# Antibody substitutions against a 4Fe-4S ferredoxin-type domain

The starting design is an antibody Fv that sits across two loops of its target, a 4Fe-4S ferredoxin-type domain-containing protein from the Terrabacteria group. All structures and binding outcomes here are computer predictions, not measurements.

Target: MSHNGLLINYGWCSGCHSCELACRNAHGIPLEQWGIKLTQVGPFKLSEEQTEWDYVPVPTSLCDLCADRVAEGRKPACVHNCLTQCIEYGPLDELMQSMAAKGKKVTVYLP

Starting design: VH: EVQLVESGGGVVQPGGSLRLSCVASGFSISDDFINWVRQAPGKGLEWVAFVGGDGSTQYYAESVRGRFTISRDDSKNTVFLQMDSLRPEDTAIYYCAKYNADDDDDSPRAVLQHWGQGTLVTVSS VL: QSALTQPASVSGSPGQSITISCTGTSSVLEYHNRLSWYRQHPGEAPKAIIFDVSKRLSGISNRFSGSKFGNTASLTISGLQAEDEADYYCAALGPKARGLFGGGTKVTVL

Here is the predicted structure of the unmutated complex.
């Protein structure tokens, strides 16, 4: 059994901040802290016709992979509430298979 | 009770401007995802604009990018759509609609469950 | 061009079953299950009937069912009734939560 983690397919991330709010509400996290923080890459031009502009959810040290929710058979709060379902939870070997299928703009986080 | 009420539609000449309002009640727009969806006469639904999160994230359909601006005023629980450089193809009923964002596992997600009744925008000379 | 393709119209007789297809132009529908269906009666705002492919909204008859295989979603209406005559739209979220609506399907009850 490998570690469990989160896959972040950030090419599909909407930048909506749902993951931040859901995580905060599930764990009672204070307003100046985040269990997962939406970060922004760009905007900046790569060429006259191409702009890099991505939003990337990044878990923090406060992330416990929603251990209590998972023990009840529920998904992590950030996974459940993601608008585009760009966040996945599971054992590393399953996440690596999913990562390969996504193909680009994907990261895996191990707490 | 969740309600969305649009206003500000009317008749305007090409190149003109209008500002639509969507007043929300029964929930706080600061925690939700408000969309504008339009429907030209006899045509289908077209997504126009989206605002959500802390209000800093806005997205637009390519057909309106650079001409329309979505914004919100949390103190008035209102979302706006500023429409500039209007064209005849912008003629449509404009709906305000929202996704649910609460963390209840049984609540629907990523579906426009609440819609206003719409406001008509006509762009013609 | 719409990223989600629906037939322009589908018709059936009362009591029959009909199916409305919704096909993506890429792997959008294969990526996630944030697919929904809306019904619109003339002169009214759209009403959501199905979310997450197959889940019915509260108050929606079990005559409505949804499914998805690959890049094609389907809405099935069984026991067709006169009030089912309406326009039906599929919708999905593309990258960056850009809404994607199908072109709509007019359902006629004969």
């Amino acid at each position: 059994m490998s570690h469990n983690g989160l896959l972040i397919n950030y090419g599909w991330c909407s930048g909506c901040h749902s993951c931040e709010l859901a995580c905060r509400n599930a764990h009672g996290i204070p307003l100046e802290q985040w269990g997962i923080k939406l970060t922004q890459v760009g905007p900046f031009k790569l060429s006259e016709e191409q702009t890099e502009w991505d939003y990337v959810p990044v878990p923090t040290s406060l992330c416990d992979l929603c251990a209590d929710r998972v023990a009840e058979g529920r998904k992590p709060a950030c996974v459940h509430n993601c608008l585009t379902q760009c966040i996945e939870y599971g054992p590393l070997d399953e996440l690596m298979q999913s990562m390969a299928a996504k193909g680009k703009k994907v990261t895996v986080y191990l707490p | 009770e969740v309600q969305l009420v649009e206003s500000g539609g009317g008749v305007v000449q090409p190149g003109g401007s209008l500002r639509l309002s969507c007043v929300a009640s029964g929930f706080s727009i600061s925690d939700d995802f408000i969309n504008w969806v339009r429907q030209a006469p006899g045509k289908g639904l077209e997504w126009v604009a989206f605002v959500g999160g802390d209000g800093s994230t806005q997205y637009y359909a390519e057909s309106v990018r650079g001409r329309f601006t979505i914004s919100r005023d949390d103190s008035k629980n209102t979302v706006f759509l500023q429409m500039d450089s209007l064209r005849p193809e912008d003629t449509a009923i404009y709906y305000c609609a929202k996704y649910n964002a609460d963390d209840d596992d049984d609540s629907p997600r990523a579906v426009l469950q609440h819609w206003g009744q719409g406001t008509l925008v006509t762009v013609s000379s | 061009q719409s990223a989600l393709t629906q037939p322009a119209s589908v018709s059936g007789s009362p009591g029959q079953s009909i199916t409305i297809s919704c096909t993506g132009t890429s792997s959008v529908l294969e990526y996630h299950n944030r697919l929904s269906w809306y019904r619109q009666h003339p002169g009214e705002a759209p009403k959501a009937i199905i979310f997450d492919v197959s889940k019915r909204l509260s108050g929606i008859s079990n005559r409505f069912s949804g499914s998805k295989f690959g890049n094609t979603a389907s809405l099935t209406i069984s026991g067709l009734q006169a009030e089912d005559e309406a326009d039906y739209y599929c919708a999905a979220l593309g990258p960056k939560a850009r809404g994607l609506f199908g072109g709509g399907t007019k359902v006629t009850v004969l």

Numbering is sequential along each chain. Binder residues are marked VH or VL, and unmarked residues are the target's.

CDR-H1 and CDR-H2 meet the loop around G15 and C16, while CDR-H3 reaches R69, R74, H80, N81 and L83. The VL loops surround W12 and run along H80 to Q85. Each design is compared with the best so far, called the working design.

## 1. VL G94M + P95N

Against the working design, this pair is predicted to bind worse. In CDR-L3, VL P95 packs on W12, whereas the asparagine only grazes G11, C13 and S14. The methionine merely brushes S14. Losing a nonpolar ring against tryptophan may matter, as may replacing the two residues that most distinctively shape a backbone.

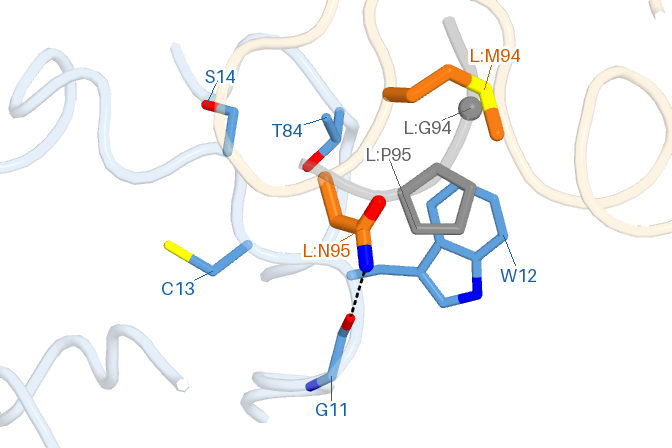
VL G94M + P95N near target G11, W12, C13, S14 and T84, with old side chains gray, new ones orange and target residues blue. Only one of the repeated predictions is pictured each time, with dashes for its possible hydrogen bonds; only those that persist from model to model count as bonds in the text.

## 2. VH D102N + D103N

With these substitutions, predicted affinity holds steady. Both CDR-H3 aspartates have only marginal contacts. The neutral version adopts a different pose, with VH N103 against Q85, so neither charge appears essential.

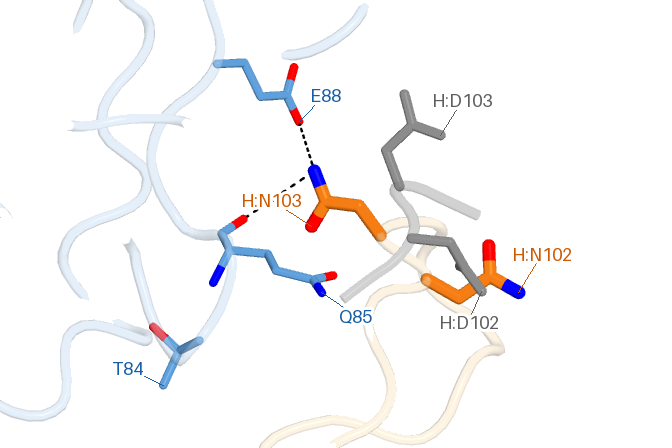
VH D102N + D103N near target T84, Q85 and E88, with the old binder laid onto the new pose.

## 3. VL Y31M

This substitution is expected to leave binding about the same. The CDR-L1 tyrosine hydrogen-bonds to N9 and packs on N9, W12 and K102, while methionine makes no lasting contact. The contacts do not explain why the loss costs so little.

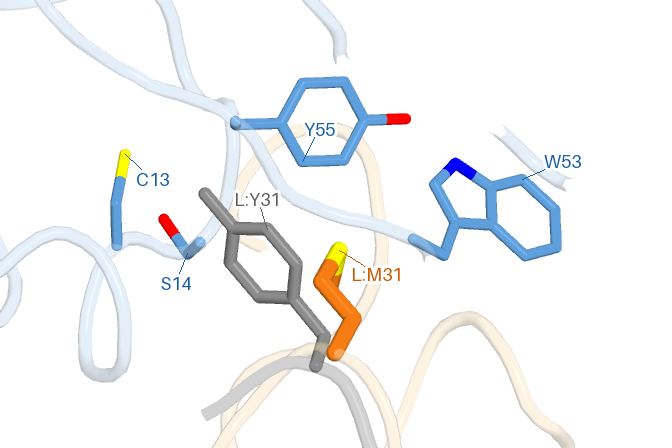
VL Y31M with target C13, S14, W53 and Y55, the old binder laid onto the new pose.

## 4. VH F33M

The methionine variant compares unfavorably in predicted binding. The CDR-H1 phenylalanine rests on C16 and S18, but its replacement lies on L83. The pose shifts, and CDR-L1 loses contacts with Q85 and H80. A rigid ring may seat the Fv better than a flexible chain.

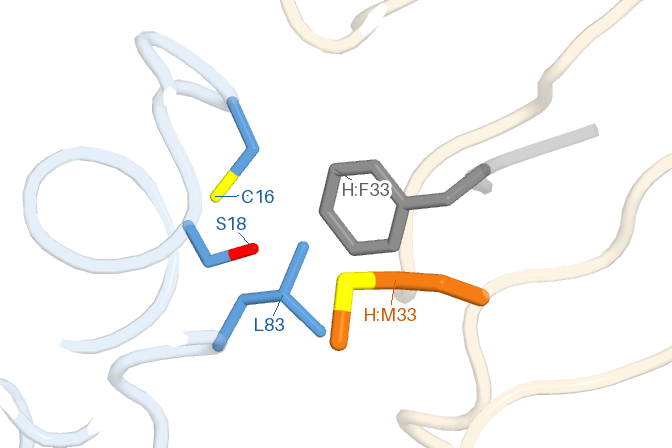
VH F33M beside target C16, S18 and L83.

## 5. VL R34E

Should the binder carry this substitution, its predicted affinity falls sharply. The CDR-L1 arginine hydrogen-bonds to the backbone of H80, C82 and L83 and packs on L83 and Q85. With glutamate, no reliable pose emerges. Backbone carbonyls need hydrogen-bond donors, so a carboxylate probably both forfeits these bonds and repels the oxygens.

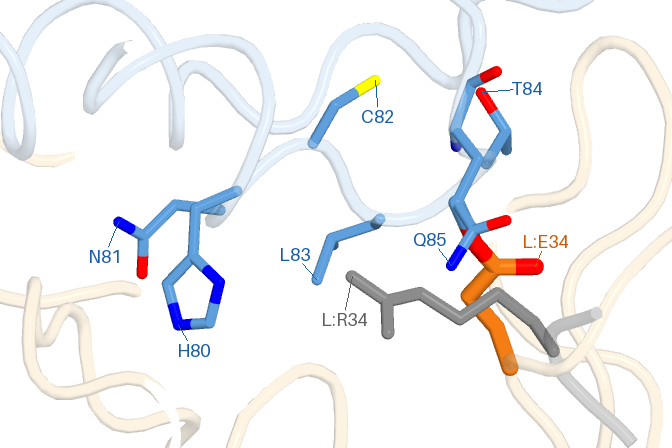
VL R34E beside the target stretch from H80 to Q85.

## 6. VH D54R + R109A

Binding is probably unaffected by this pair. VH position 54 stays clear of the target with either residue. The alanine gives up CDR-H3's arginine hydrogen bond to N81 and most of its packing on H80. Meanwhile VL K96 trades the W53 backbone for that of G11 to C13, which may compensate.

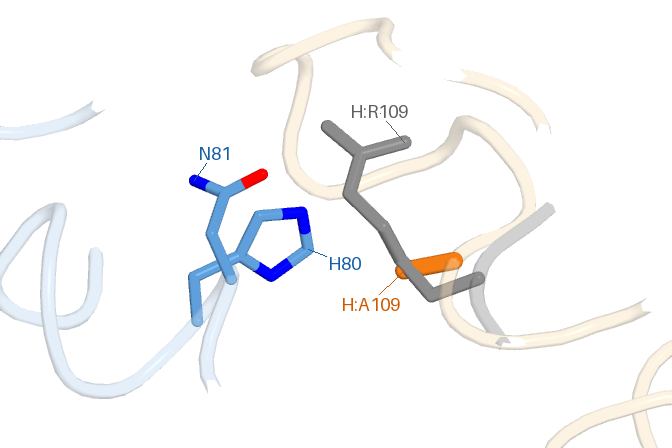
VH R109A beside target H80 and N81.

## 7. VH T57S

Serine and threonine come out equivalent in predicted binding. At this CDR-H2 position, threonine packs on G15 and hydrogen-bonds to its backbone. Serine loses the packing but bonds to the backbone of both S14 and G15, suggesting that the methyl group is dispensable.

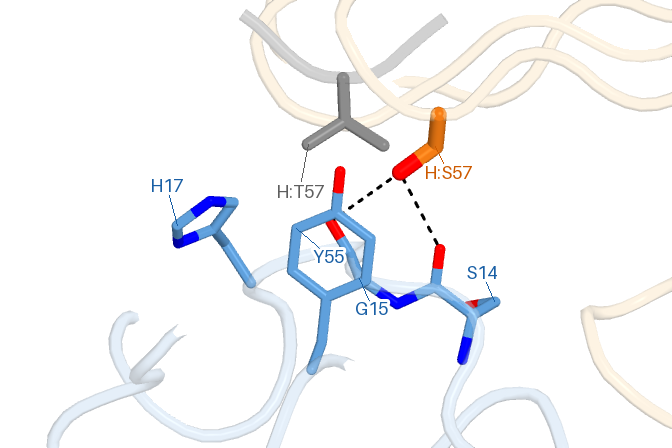
VH T57S near target S14, G15, H17 and Y55.

## 8. VH D103Q + D105Y

With this pair, affinity is predicted to fall. VH D105 forms salt bridges with R69 and R74 that tyrosine cannot replace, and the variant has no dependable pose. Since VH D103 only skims the target, VH D105Y is the likelier cause, though it is not tested alone.

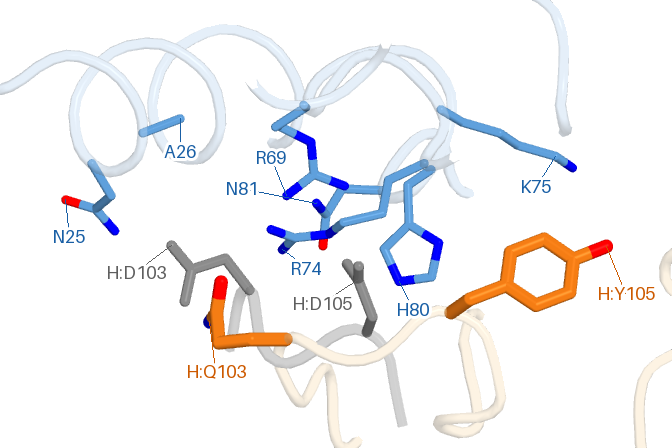
VH D103Q + D105Y near target R69, R74, H80 and N81, with the variant laid onto the earlier pose.

## 9. VH S56Y + VL R34Q

These substitutions probably compromise binding. VH S56 only brushes H17, whereas VL R34 holds the target backbone, and the variant cannot be placed with confidence. Glutamine can donate hydrogen bonds but lacks arginine's reach and charge. The bulky tyrosine may also contribute.

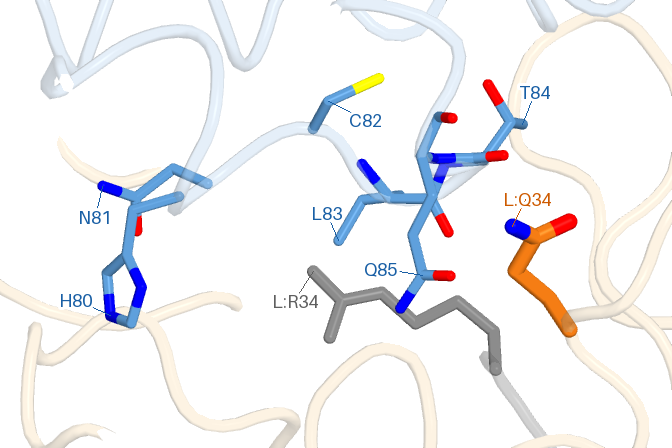
VL R34Q beside target H80 to Q85.

## 10. VL Y31N

Predicted binding is on a par with the working design. The tyrosine's contacts with N9, W12 and K102 disappear and the pose shifts. Together with the methionine result, this suggests a tolerant position despite its many contacts.

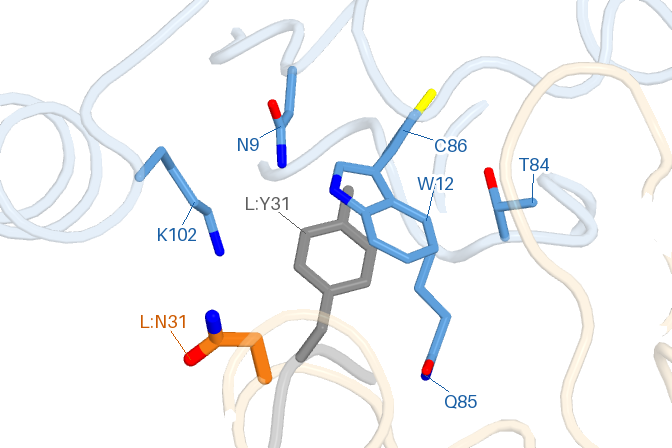
VL Y31N near target N9, W12, Q85 and K102.

## 11. VH Y59I + D103E

With this pair, modelled affinity stays level. Both original residues are peripheral, and neither replacement engages the target. The pose shifts, and VH F33, VL R34 and VL K96 lose their contacts with S18, H80 and W53 respectively, apparently at little cost.

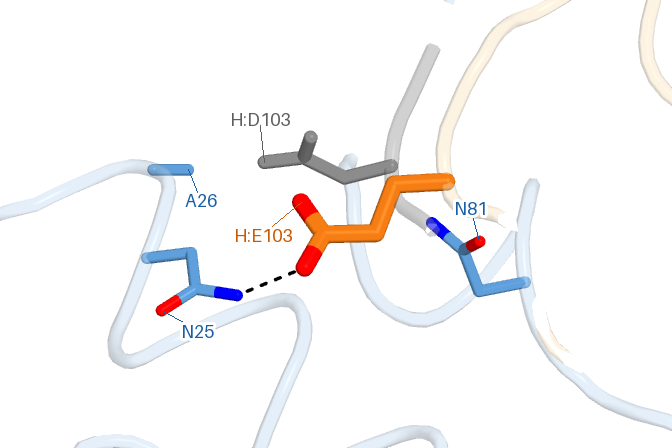
VH D103E near target N25, A26 and N81.

## 12. VH T57H

This substitution is predicted to improve binding, and it enters the working design. Histidine gives up the hydrogen bond to G15 but packs on both G15 and Y55, plausibly because its flat ring suits a glycine backbone and an aromatic neighbor.

Elsewhere, VL K96 gains backbone bonds to G11 and W12, and VH R109 bonds to S18. Contacts from VH F33 to S18, VL H32 to Q85 and VL R34 to H80 lapse.

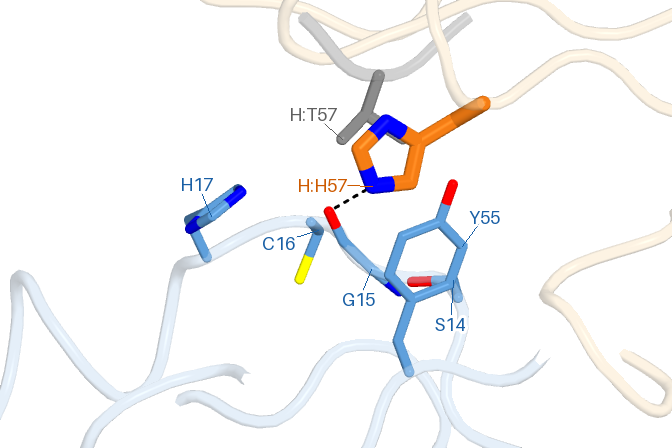
VH T57H beside target S14, G15, C16, H17 and Y55.

## 13. VH H57S + VL R34I

Compared with the new working design, predicted binding is worse. Serine loses the packing on G15 and Y55, and isoleucine cannot hydrogen-bond to the C82 and L83 backbone. In a different pose, the isoleucine rests on W12 and T84. Either loss could be responsible.

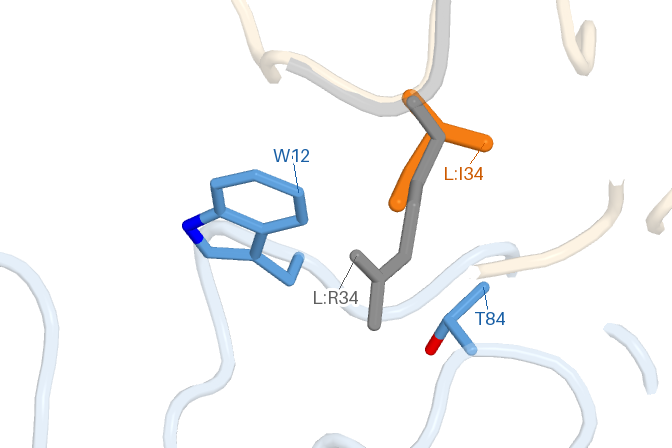
VL R34I with target W12 and T84, the old binder laid onto the new pose.

## 14. VH H57R + VL S27F

Should the binder carry both, its expected affinity drops. The phenylalanine in CDR-L1 gains packing on W12, but the arginine only grazes S14, G15 and Y55. Losing the histidine's fit may outweigh the added aromatic contact, although the effects cannot be separated.

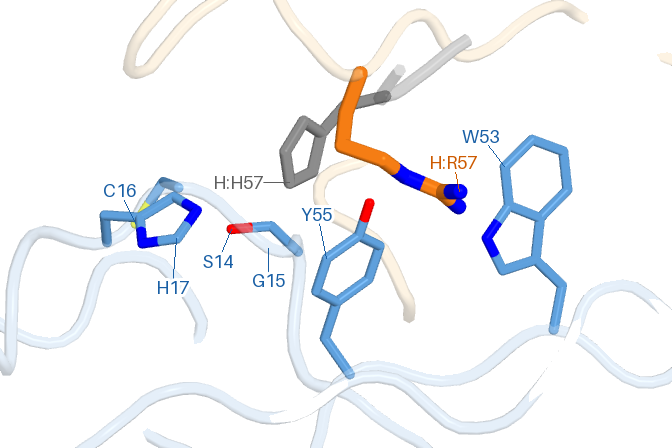
VH H57R near target S14, G15, W53 and Y55.

## 15. VH D105N + VL R34N

This pair probably weakens binding. VH N105 exchanges the salt bridges and H80 contacts for contacts along G73 to K75. The shorter VL N34 bonds to the backbone of T84 instead of C82 and L83, and VL N33 loses its bond to Q85. Gains elsewhere in VL evidently do not make up the difference.

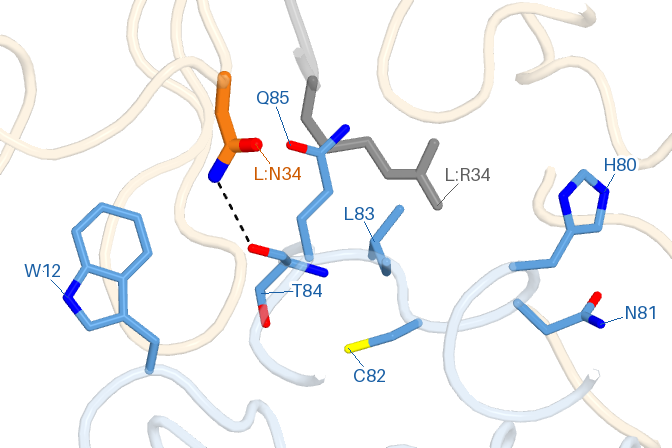
VL R34N near target W12 and H80 to Q85.

## 16. VH G52H + S107G

The variant is predicted to bind better and becomes the working design, retaining VH H57. Neither original residue has a steady contact. Now the CDR-H2 histidine packs on C16, the CDR-H3 glycine's backbone bonds to H80, and VH P108 settles on N81 and L83.

Histidine may fill empty space while glycine lets its loop bend closer, but neither is tested alone. The gain comes despite VH D105 losing its salt bridge to R69.

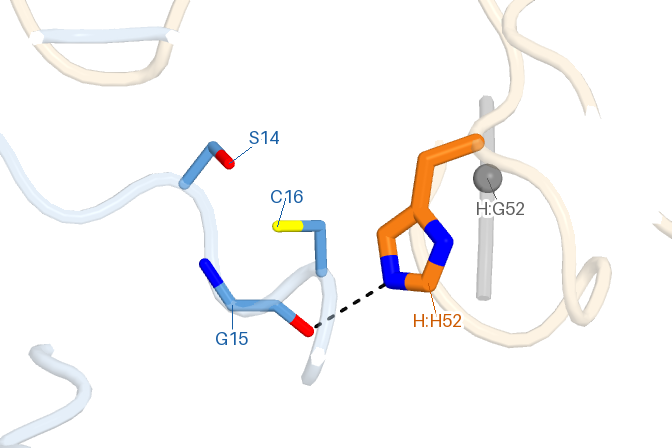
VH G52H beside target S14, G15 and C16.

## 17. VH Y59S + VL H32R

With this pair, predicted affinity rises, and both are carried forward. Serine drops the bond that VH Y59 now makes to the S14 backbone. The CDR-L1 arginine keeps the histidine's packing on W12 and adds hydrogen bonds to N9 and the T84 backbone, while VL S27 also meets W12. The arginine's reach is the likelier benefit, though it is not isolated.

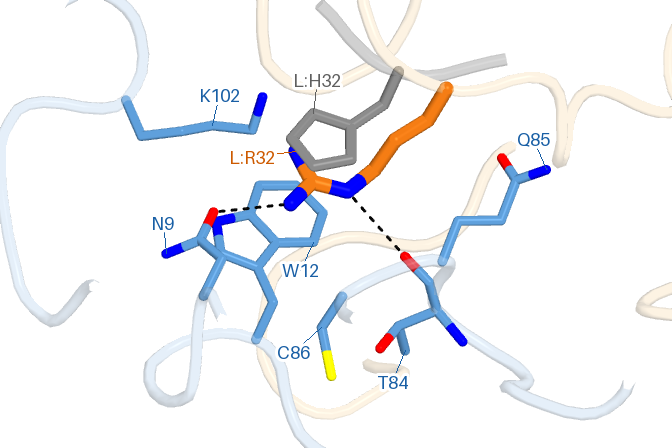
VL H32R near target N9, W12, T84 and Q85.

## What the predictions favor

The best design carries VH G52H + T57H + Y59S + S107G and VL H32R. It is predicted to bind far better than the start, with a confidently modelled interface.

Final design: VH: EVQLVESGGGVVQPGGSLRLSCVASGFSISDDFINWVRQAPGKGLEWVAFVHGDGSHQSYAESVRGRFTISRDDSKNTVFLQMDSLRPEDTAIYYCAKYNADDDDDGPRAVLQHWGQGTLVTVSS VL: QSALTQPASVSGSPGQSITISCTGTSSVLEYRNRLSWYRQHPGEAPKAIIFDVSKRLSGISNRFSGSKFGNTASLTISGLQAEDEADYYCAALGPKARGLFGGGTKVTVL

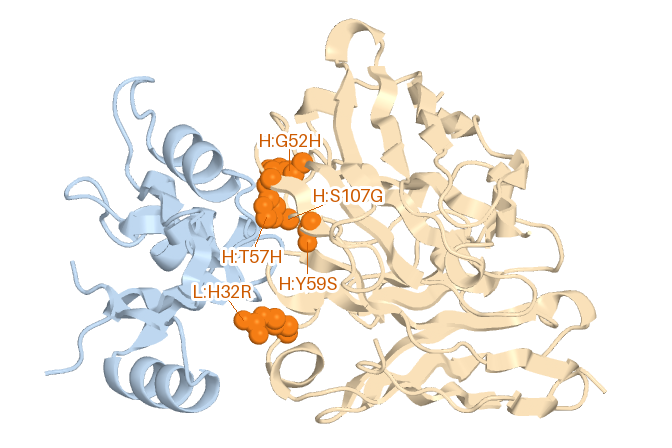
The final complex, with the target pale blue, the binder pale orange and the side chains that differ from the start as orange spheres.

The predictions favor long, positively charged hydrogen-bond donors facing the target's exposed backbone. VL R34 at C82 and L83 is the clearest case, joined by VL R32 at T84 and VL K96 at G11 and W53. Around S14 to C16 and Y55, they favor rings: VH F33, H52 and H57, with the histidines also bonding to backbone. W12 is covered by VL R32 and P95, and a glycine at VH 107 accompanies close CDR-H3 contact with H80.

Avoid replacing VL R34, especially with an acid, or exchanging VH F33 for methionine. Be cautious with VL G94 and P95 and with VH D105, whose replacements fare worse but are tested only in pairs. VH D105 ends up contributing a backbone bond rather than salt bridges, so the need for its charge is uncertain. VL 31 and VH 54, 102, 103 and 109 appear to offer more freedom.